Side-chain swaps in a minibinder for 7,8-dihydroneopterin aldolase

Target, 7,8-dihydroneopterin aldolase from unclassified Betaproteobacteria: MDTIFIRQLRLLAWIGLYRHEKVTPQTIEIDLEIALAGDAVFKTGKVGDTIDYGVVVEHISALLTKERFGLVENLAERIANLILEDFKSPRVKVSVAKLGALREAQRVGVTVERTRE

Starting minibinder, 93 residues: DDLFDVLRKYLPEEVVEELEENYGNGHLFESENAMFVIQAFPDDDEDGEDIFEVMFWFMKDGKQSQQSVDVKKEPERLKEVYERFLELFRASQ

In silico complex, binder last:
């Protein structure tokens, strides 16, 4: 199954259960692998036959502006569902990481894989 | 040297104290029109070497700008970038 990918996408998000995390947004890092419904774009070259990664980022950014999340698991699930629904993708793999959550680790997060249905 | 002690040489004490106390959360300047966020965290470079990074965010009208500074490599850039983003924030008022 062919995929479009976005790696190391950094965006601000309100994420966490503590009061200070609800007030101050944090940098998160997102990795996406988004399955294409078919291979037509490789023959036609038409934008309508693929997924526009710029629009994907716009949709995720809008989500992060409007919604707040408690756990990285919740955000990853929400992003996965957004991509499956808004971009008609049959399958998506989403990683979401907080940067600086632990002094000893560069990234702490979750990876989910979801299939449309 | 503690990397937060390095930050104290280039950033206001109140900013550094907040970054140190709330590790991973950041410091926020916010108004009705704009947001300026500072966050510090460990990272690595393309060669896999450990770095310490300060990320500066400016957000206005749904658009965001970002700049990172590698504290170990170019700590002196911290003041320049901080002042530039603070100016962007103040100009947006």

The site centers on the target's strand residues Leu11, Leu12, Thr27 and Leu99. It also takes in a positively charged, polar patch (target Arg10, Gln106 and Arg107) and a helix-and-loop stretch from target His20 to Pro25. The binder meets it mainly with its own strands. Below, target residues are always marked as such, and all others belong to the binder.

Both the structures and the changes in binding are computed, and none has been checked by experiment. Each mutant is made from, and compared with, the best design so far.

1. Q: The Trp57Tyr mutant and the starting design are predicted to bind about equally. True or false? A: False; the mutant is predicted to bind worse. Trp57, on strand 3, lies against target Arg10, Leu11, Leu12 and Thr27 and hydrogen-bonds to that threonine. The mutant cannot be placed reliably on the target, perhaps because the smaller ring covers this patch less well. Trp57 stays.

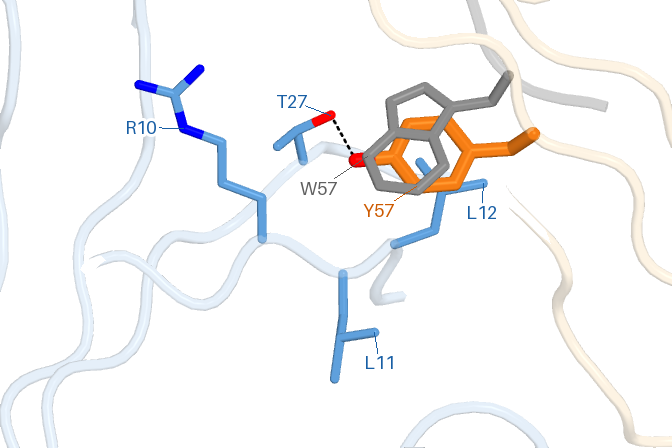
Trp57Tyr, with the old side chain gray, the new one orange, and target Arg10, Leu11, Leu12 and Thr27 blue. These views use one predicted model apiece and draw its polar contacts as dashes; the text goes by what most predictions agree on, which may be fewer bonds.

2. Q: What happens to binding in Tyr23Gly/Gln39Leu/Asp43Thr? A: It is predicted to fall sharply. Tyr23 rests on the target around Gly100, Gln39 hydrogen-bonds to target Thr27 and Leu99, and Asp43 forms salt bridges with target Arg10 and Arg107. The swaps remove a ring, an amide and a charge, and no dependable complex emerges. The blame cannot be divided, and all three are dropped.

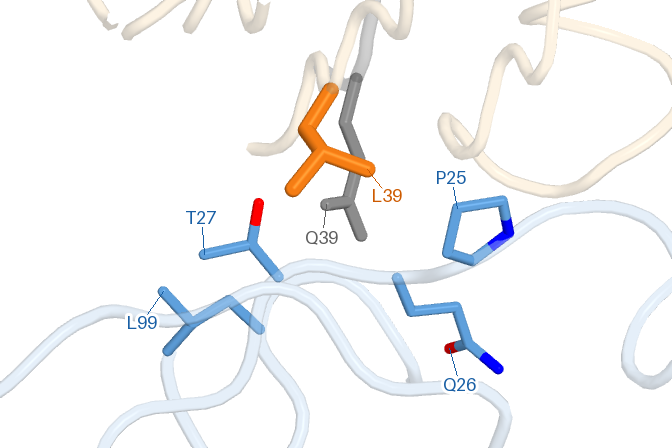
Gln39Leu, laid onto the earlier design's pose, with target Pro25, Gln26, Thr27 and Leu99.

3. Q: Is the design a worse binder after Leu28Glu/Phe41Gly/Glu53Gly? A: Yes, far worse by prediction. Beforehand, Leu28 contacts target Val23 and Thr24, Phe41 covers target Leu99, and Glu53 pairs with target Arg10. Afterward the binding position is uncertain. Lost nonpolar contact could matter, as could two flexible glycines within strands, but no swap is isolated. None is kept.

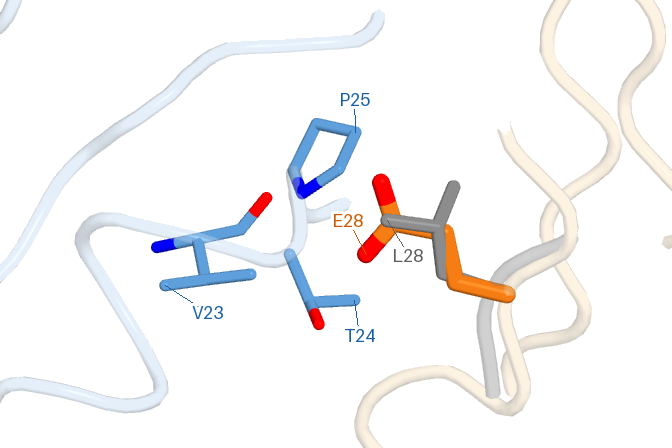
Leu28Glu, superimposed on the earlier design's pose, with target Val23, Thr24 and Pro25.

4. Q: Is the Gly24Asp mutant a weaker or stronger partner for the target? A: Weaker, the prediction suggests. Gly24, in a loop, makes a backbone-to-backbone hydrogen bond with target Gly100, which aspartate only grazes. Gln39 also trades its bond to the backbone of target Leu99 for one to target Pro25. Glycine's flexibility may let the loop approach closely, and it stays.

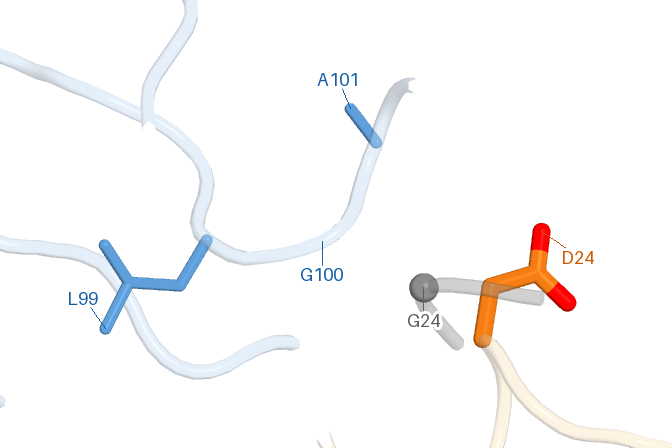
Gly24Asp beside target Leu99, Gly100 and Ala101.

5. Q: Assess whether Gln66Met damages binding. A: It does; predicted binding suffers. Gln66, on strand 4, only brushes target Arg10, yet the methionine mutant has no convincing placement. So faint a contact does not explain the loss. The swap is discarded.

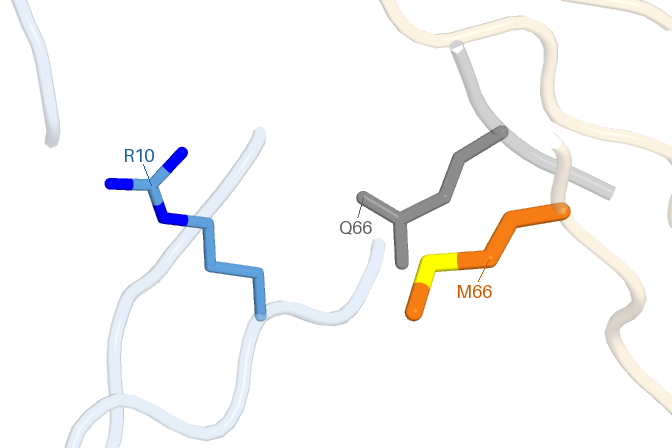
Gln66Met near target Arg10.

6. Q: Rank Trp57Arg against the best design so far: which binds more strongly? A: The unchanged design, by a wide predicted margin. The ring that spans target Leu11, Leu12 and Thr27 is gone, and the mutant's position is unresolved. Arginine is probably a poor cover for leucines, and its charge may repel target Arg10. The starting design stands.

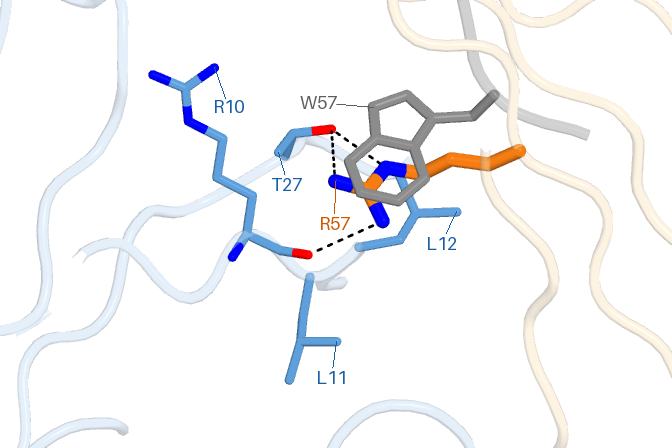
Trp57Arg with target Arg10, Leu11, Leu12 and Thr27.

7. Q: Met59Val and the best design so far are expected to bind about equally. True or false? A: False; the mutant is expected to bind better. Met59, on strand 3, presses on target Leu12, which valine hardly reaches. However, Gln64 and Gln66 gain hydrogen bonds to the target backbone at Leu12 and Arg10, respectively. A shorter, strand-favoring side chain may let neighboring strand 4 settle closer. Val59 is carried forward.

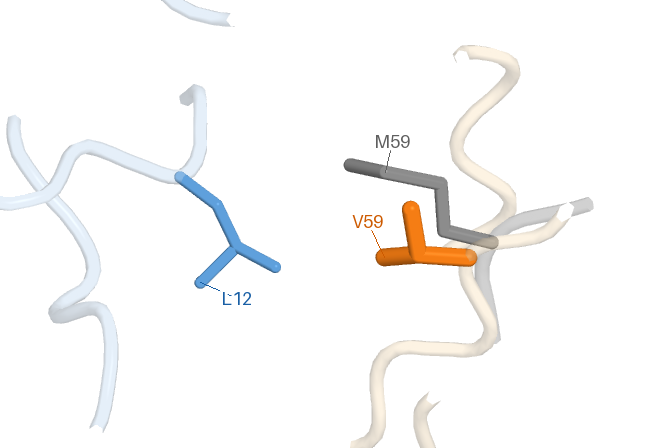
Met59Val beside target Leu12.

8. Q: What happens to binding in the Glu53Thr mutant? A: It is predicted to go up. Glu53, on strand 3, forms a salt bridge with target Arg10, whereas threonine makes no lasting contact. Asp44 gains a salt bridge with target Arg107, while Asn25 loses a hydrogen bond to target His20 and Pro42 eases off target Gln106. The new pairing, or threonine's preference for strands, may outweigh the losses. Thr53 is kept.

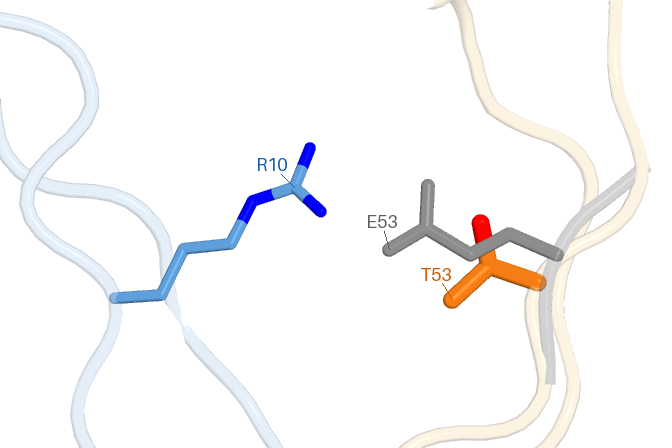
Glu53Thr near target Arg10.

9. Q: Does Asp43Gln make a worse binder than the best design so far? A: Yes, modeled binding is much worse. Asp43, on strand 2, pairs with target Arg10 and Arg107, and its backbone hydrogen-bonds to target Gln106. Neutral glutamine merely skims that last residue. The links from Asp44 to target Arg107 and from Asp50 to target Gln106 also vanish, suggesting that Asp43 anchors a wider polar network. It stays.

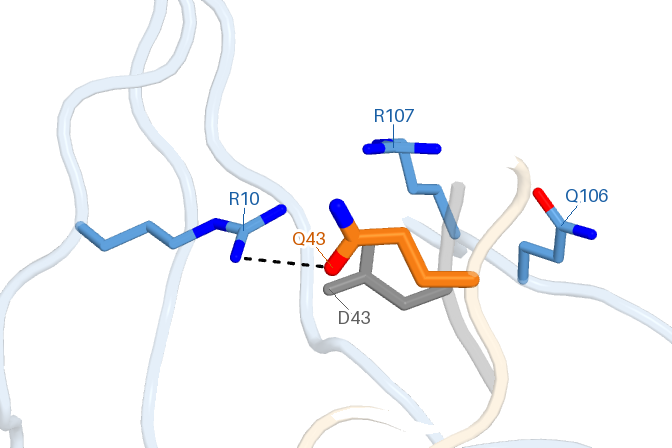
Asp43Gln with target Arg10, Gln106 and Arg107.

10. Q: Is Phe56Met/Trp57Leu/Gln66Ala a weaker or stronger partner? A: Much weaker, as computed. Phe56 has no persistent target contact, but Trp57 covers the central patch and Gln66 bonds to the backbone of target Arg10. The mutant yields no trustworthy arrangement. Earlier swaps make the loss of Trp57 a likely cause, though the other two may contribute. All are dropped.

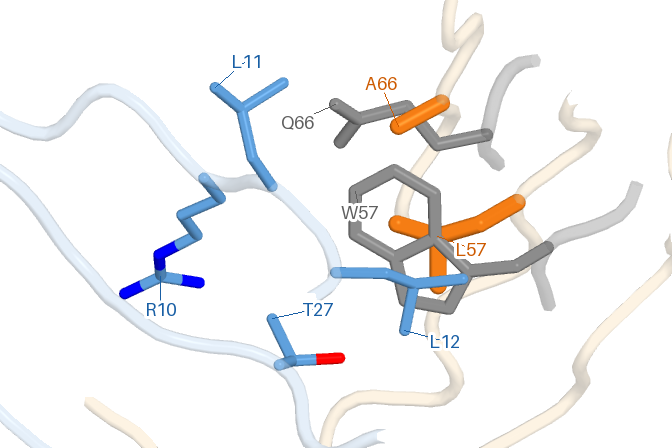
Trp57Leu and Gln66Ala with target Arg10, Leu11, Leu12 and Thr27.

11. Q: Assess whether Asp1Gly/Asn25Met/Ser92Ala damages binding. A: It doesn't; predicted binding improves. On strand 1, Asn25 scarcely meets target His20, while the longer, nonpolar methionine nestles against target His20, Thr24 and Gln26. Tyr23 also gains contact with target His20, and His27 meets target Thr24 and bonds to the backbone of target Val23. Positions 1 and 92 make no regular target contact, so Met25 is the plausible, though unisolated, cause. All three swaps are carried forward.

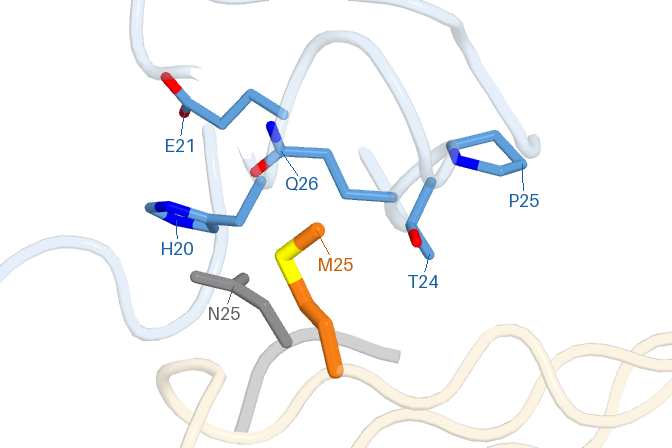
Asn25Met with target His20, Glu21, Thr24, Pro25 and Gln26.

12. Q: Rank Trp57Tyr, made on this updated design, against the best design so far: which binds more strongly? A: The best design so far is predicted to be far stronger. Tyrosine still contacts target Leu11 and Leu12 and hydrogen-bonds to target Thr27, but it loses tryptophan's contact with target Arg10. Asp50 also loses its bond to target Gln106. The larger ring's reach seems to matter, and Trp57 stays.

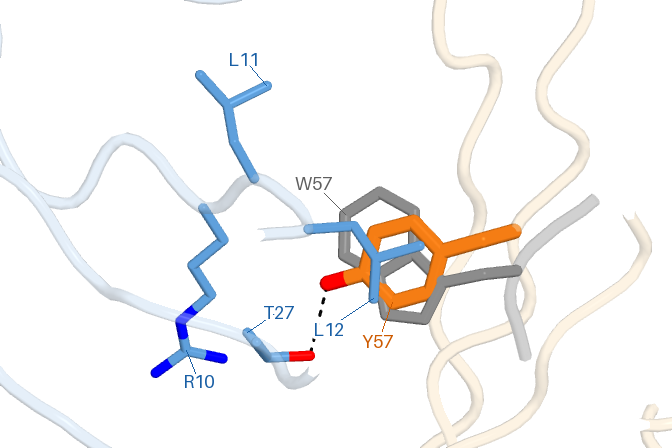
Trp57Tyr beside target Arg10, Leu11, Leu12 and Thr27.

13. Q: Arg84Lys and the best design so far have about equal predicted binding. True or false? A: True. This helix 3 position keeps its positive charge, and neither side chain engages the target. The swap is not adopted.

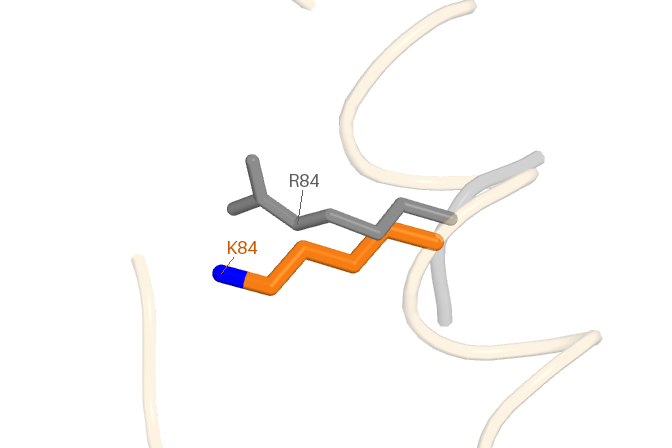
Arg84Lys, with no target residue close enough to draw.

14. Q: What happens to binding in the Gln64Met mutant? A: It is expected to stay put. Gln64, on strand 4, touches target Leu12 and hydrogen-bonds to its backbone. Methionine gives up the bond but lies against both target Leu11 and Leu12. Elsewhere, Leu28 replaces His27 against target Thr24, and His27 loses its bond to target Val23. Gains and losses apparently cancel, and Gln64 remains.

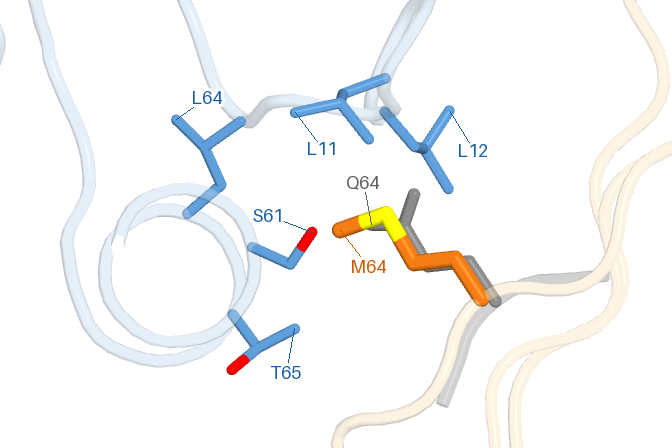
Gln64Met with target Leu11, Leu12, Ser61, Leu64 and Thr65.

15. Q: Is the design a worse binder after Gln66Ser? A: No, it is predicted to bind about the same. The shorter serine loses the hydrogen bond to the backbone of target Arg10, while Met55 gains contact with that arginine. Either the bond contributes little or the new contact compensates. Gln66 remains.

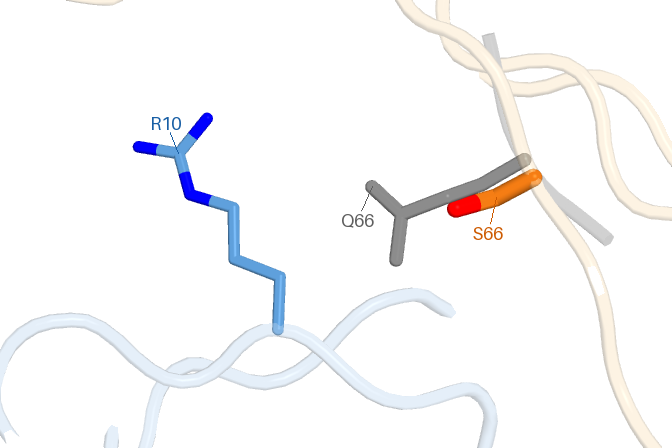
Gln66Ser near target Arg10.

16. Q: Is the Pro42Ser mutant a weaker or stronger partner? A: Far weaker, according to the prediction. Pro42, on strand 2, lightly touches target Gly100 and Gln106, and serine grazes only the latter. Although Asp44 gains a hydrogen bond to target Gln106, Tyr23, Met25 and His27 lose contacts with target His20, Thr24 and Val23, respectively. Proline's rigidity may hold the binding face in register. It stays.

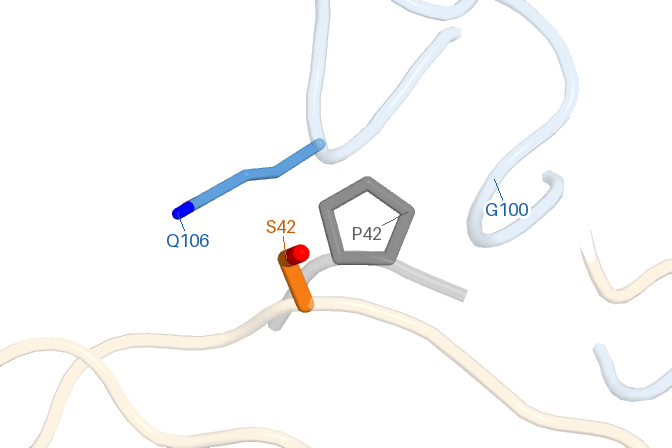
Pro42Ser with target Gly100 and Gln106.

17. Q: Assess whether Gly26Ala/Trp57Tyr/Glu87Ser damages binding. A: It does; computed binding suffers badly. Tyr57 keeps the hydrogen bond to target Thr27 but no longer lies against it or target Arg10. Position 26 remains a marginal contact, and position 87 has no stable one. Tyr23 and Met25 also lose their hold on target His20. Trp57Tyr alone causes a large predicted loss, so the other swaps cannot be judged. None is kept.

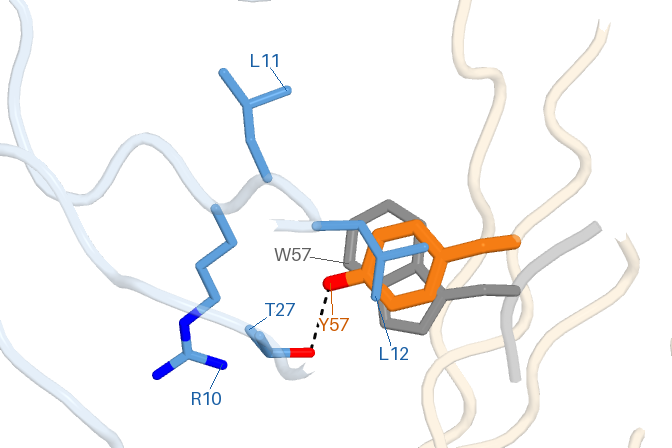
Trp57Tyr with target Arg10, Leu11, Leu12 and Thr27.

18. Q: Rank Leu3Ile against the best design so far: which binds more strongly? A: Neither; they look equivalent as modeled. One nonpolar side chain replaces a similar one in helix 1, without sustained target contact before or after. Leu3 remains.

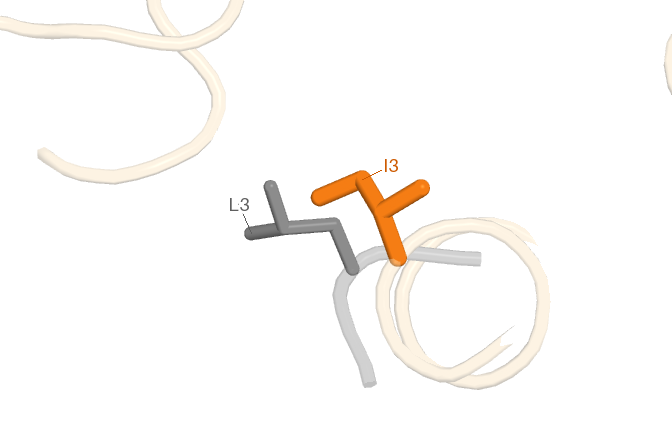
Leu3Ile, with no target residue near enough to show.

19. Q: Glu83Asp and the best design so far are predicted to bind about equally. True or false? A: True. The swap shortens an acidic side chain in helix 3, and neither version engages the target. Glu83 remains.

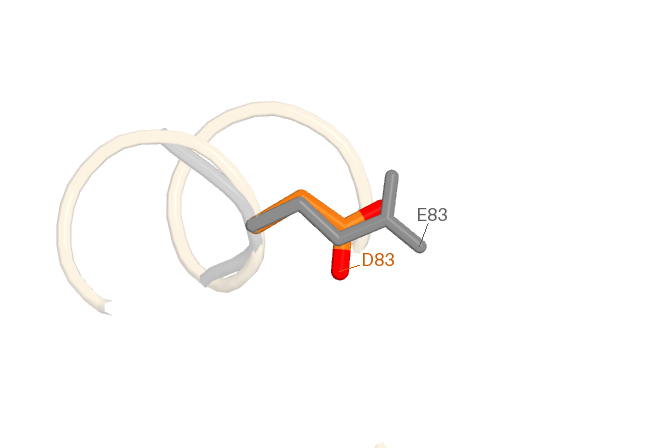
Glu83Asp, with no target residue within drawing range.

The best design overall is mutant 11, which carries Asp1Gly/Asn25Met/Glu53Thr/Met59Val/Ser92Ala relative to the start. It is predicted to bind far better than the starting design, and its interface is modeled with confidence.

Final sequence: GDLFDVLRKYLPEEVVEELEENYGMGHLFESENAMFVIQAFPDDDEDGEDIFTVMFWFVKDGKQSQQSVDVKKEPERLKEVYERFLELFRAAQ

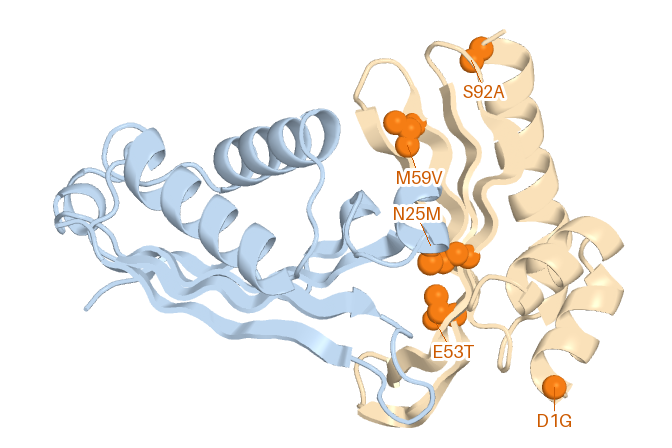
The whole final complex, with the target pale blue, the binder pale orange, and side chains that differ from the start as orange spheres.

For this target, the predictions favor tryptophan at binder position 57, spanning target Arg10, Leu11, Leu12 and Thr27. They favor aspartate at 43 facing the target's arginine patch, supported by Asp44 and Asp50, and they favor Pro42 and Gly24, probably for backbone shape. Gln39 supplies hydrogen bonds and Phe41 nonpolar contact at target Thr27 and Leu99, though neither is tested alone.

The predictions also prefer compact, branched residues on strand 3, namely Thr53 and Val59, even at the cost of direct contacts. Methionine at 25 appears to suit the surface around target His20, although it arrives with two other swaps. There is some latitude on strand 4, where methionine at 64 or serine at 66 leaves predicted binding about level. The changes to avoid, on these predictions, are a smaller ring or a positive charge at 57, loss of the charge at 43, serine at 42, aspartate at 24 and methionine at 66.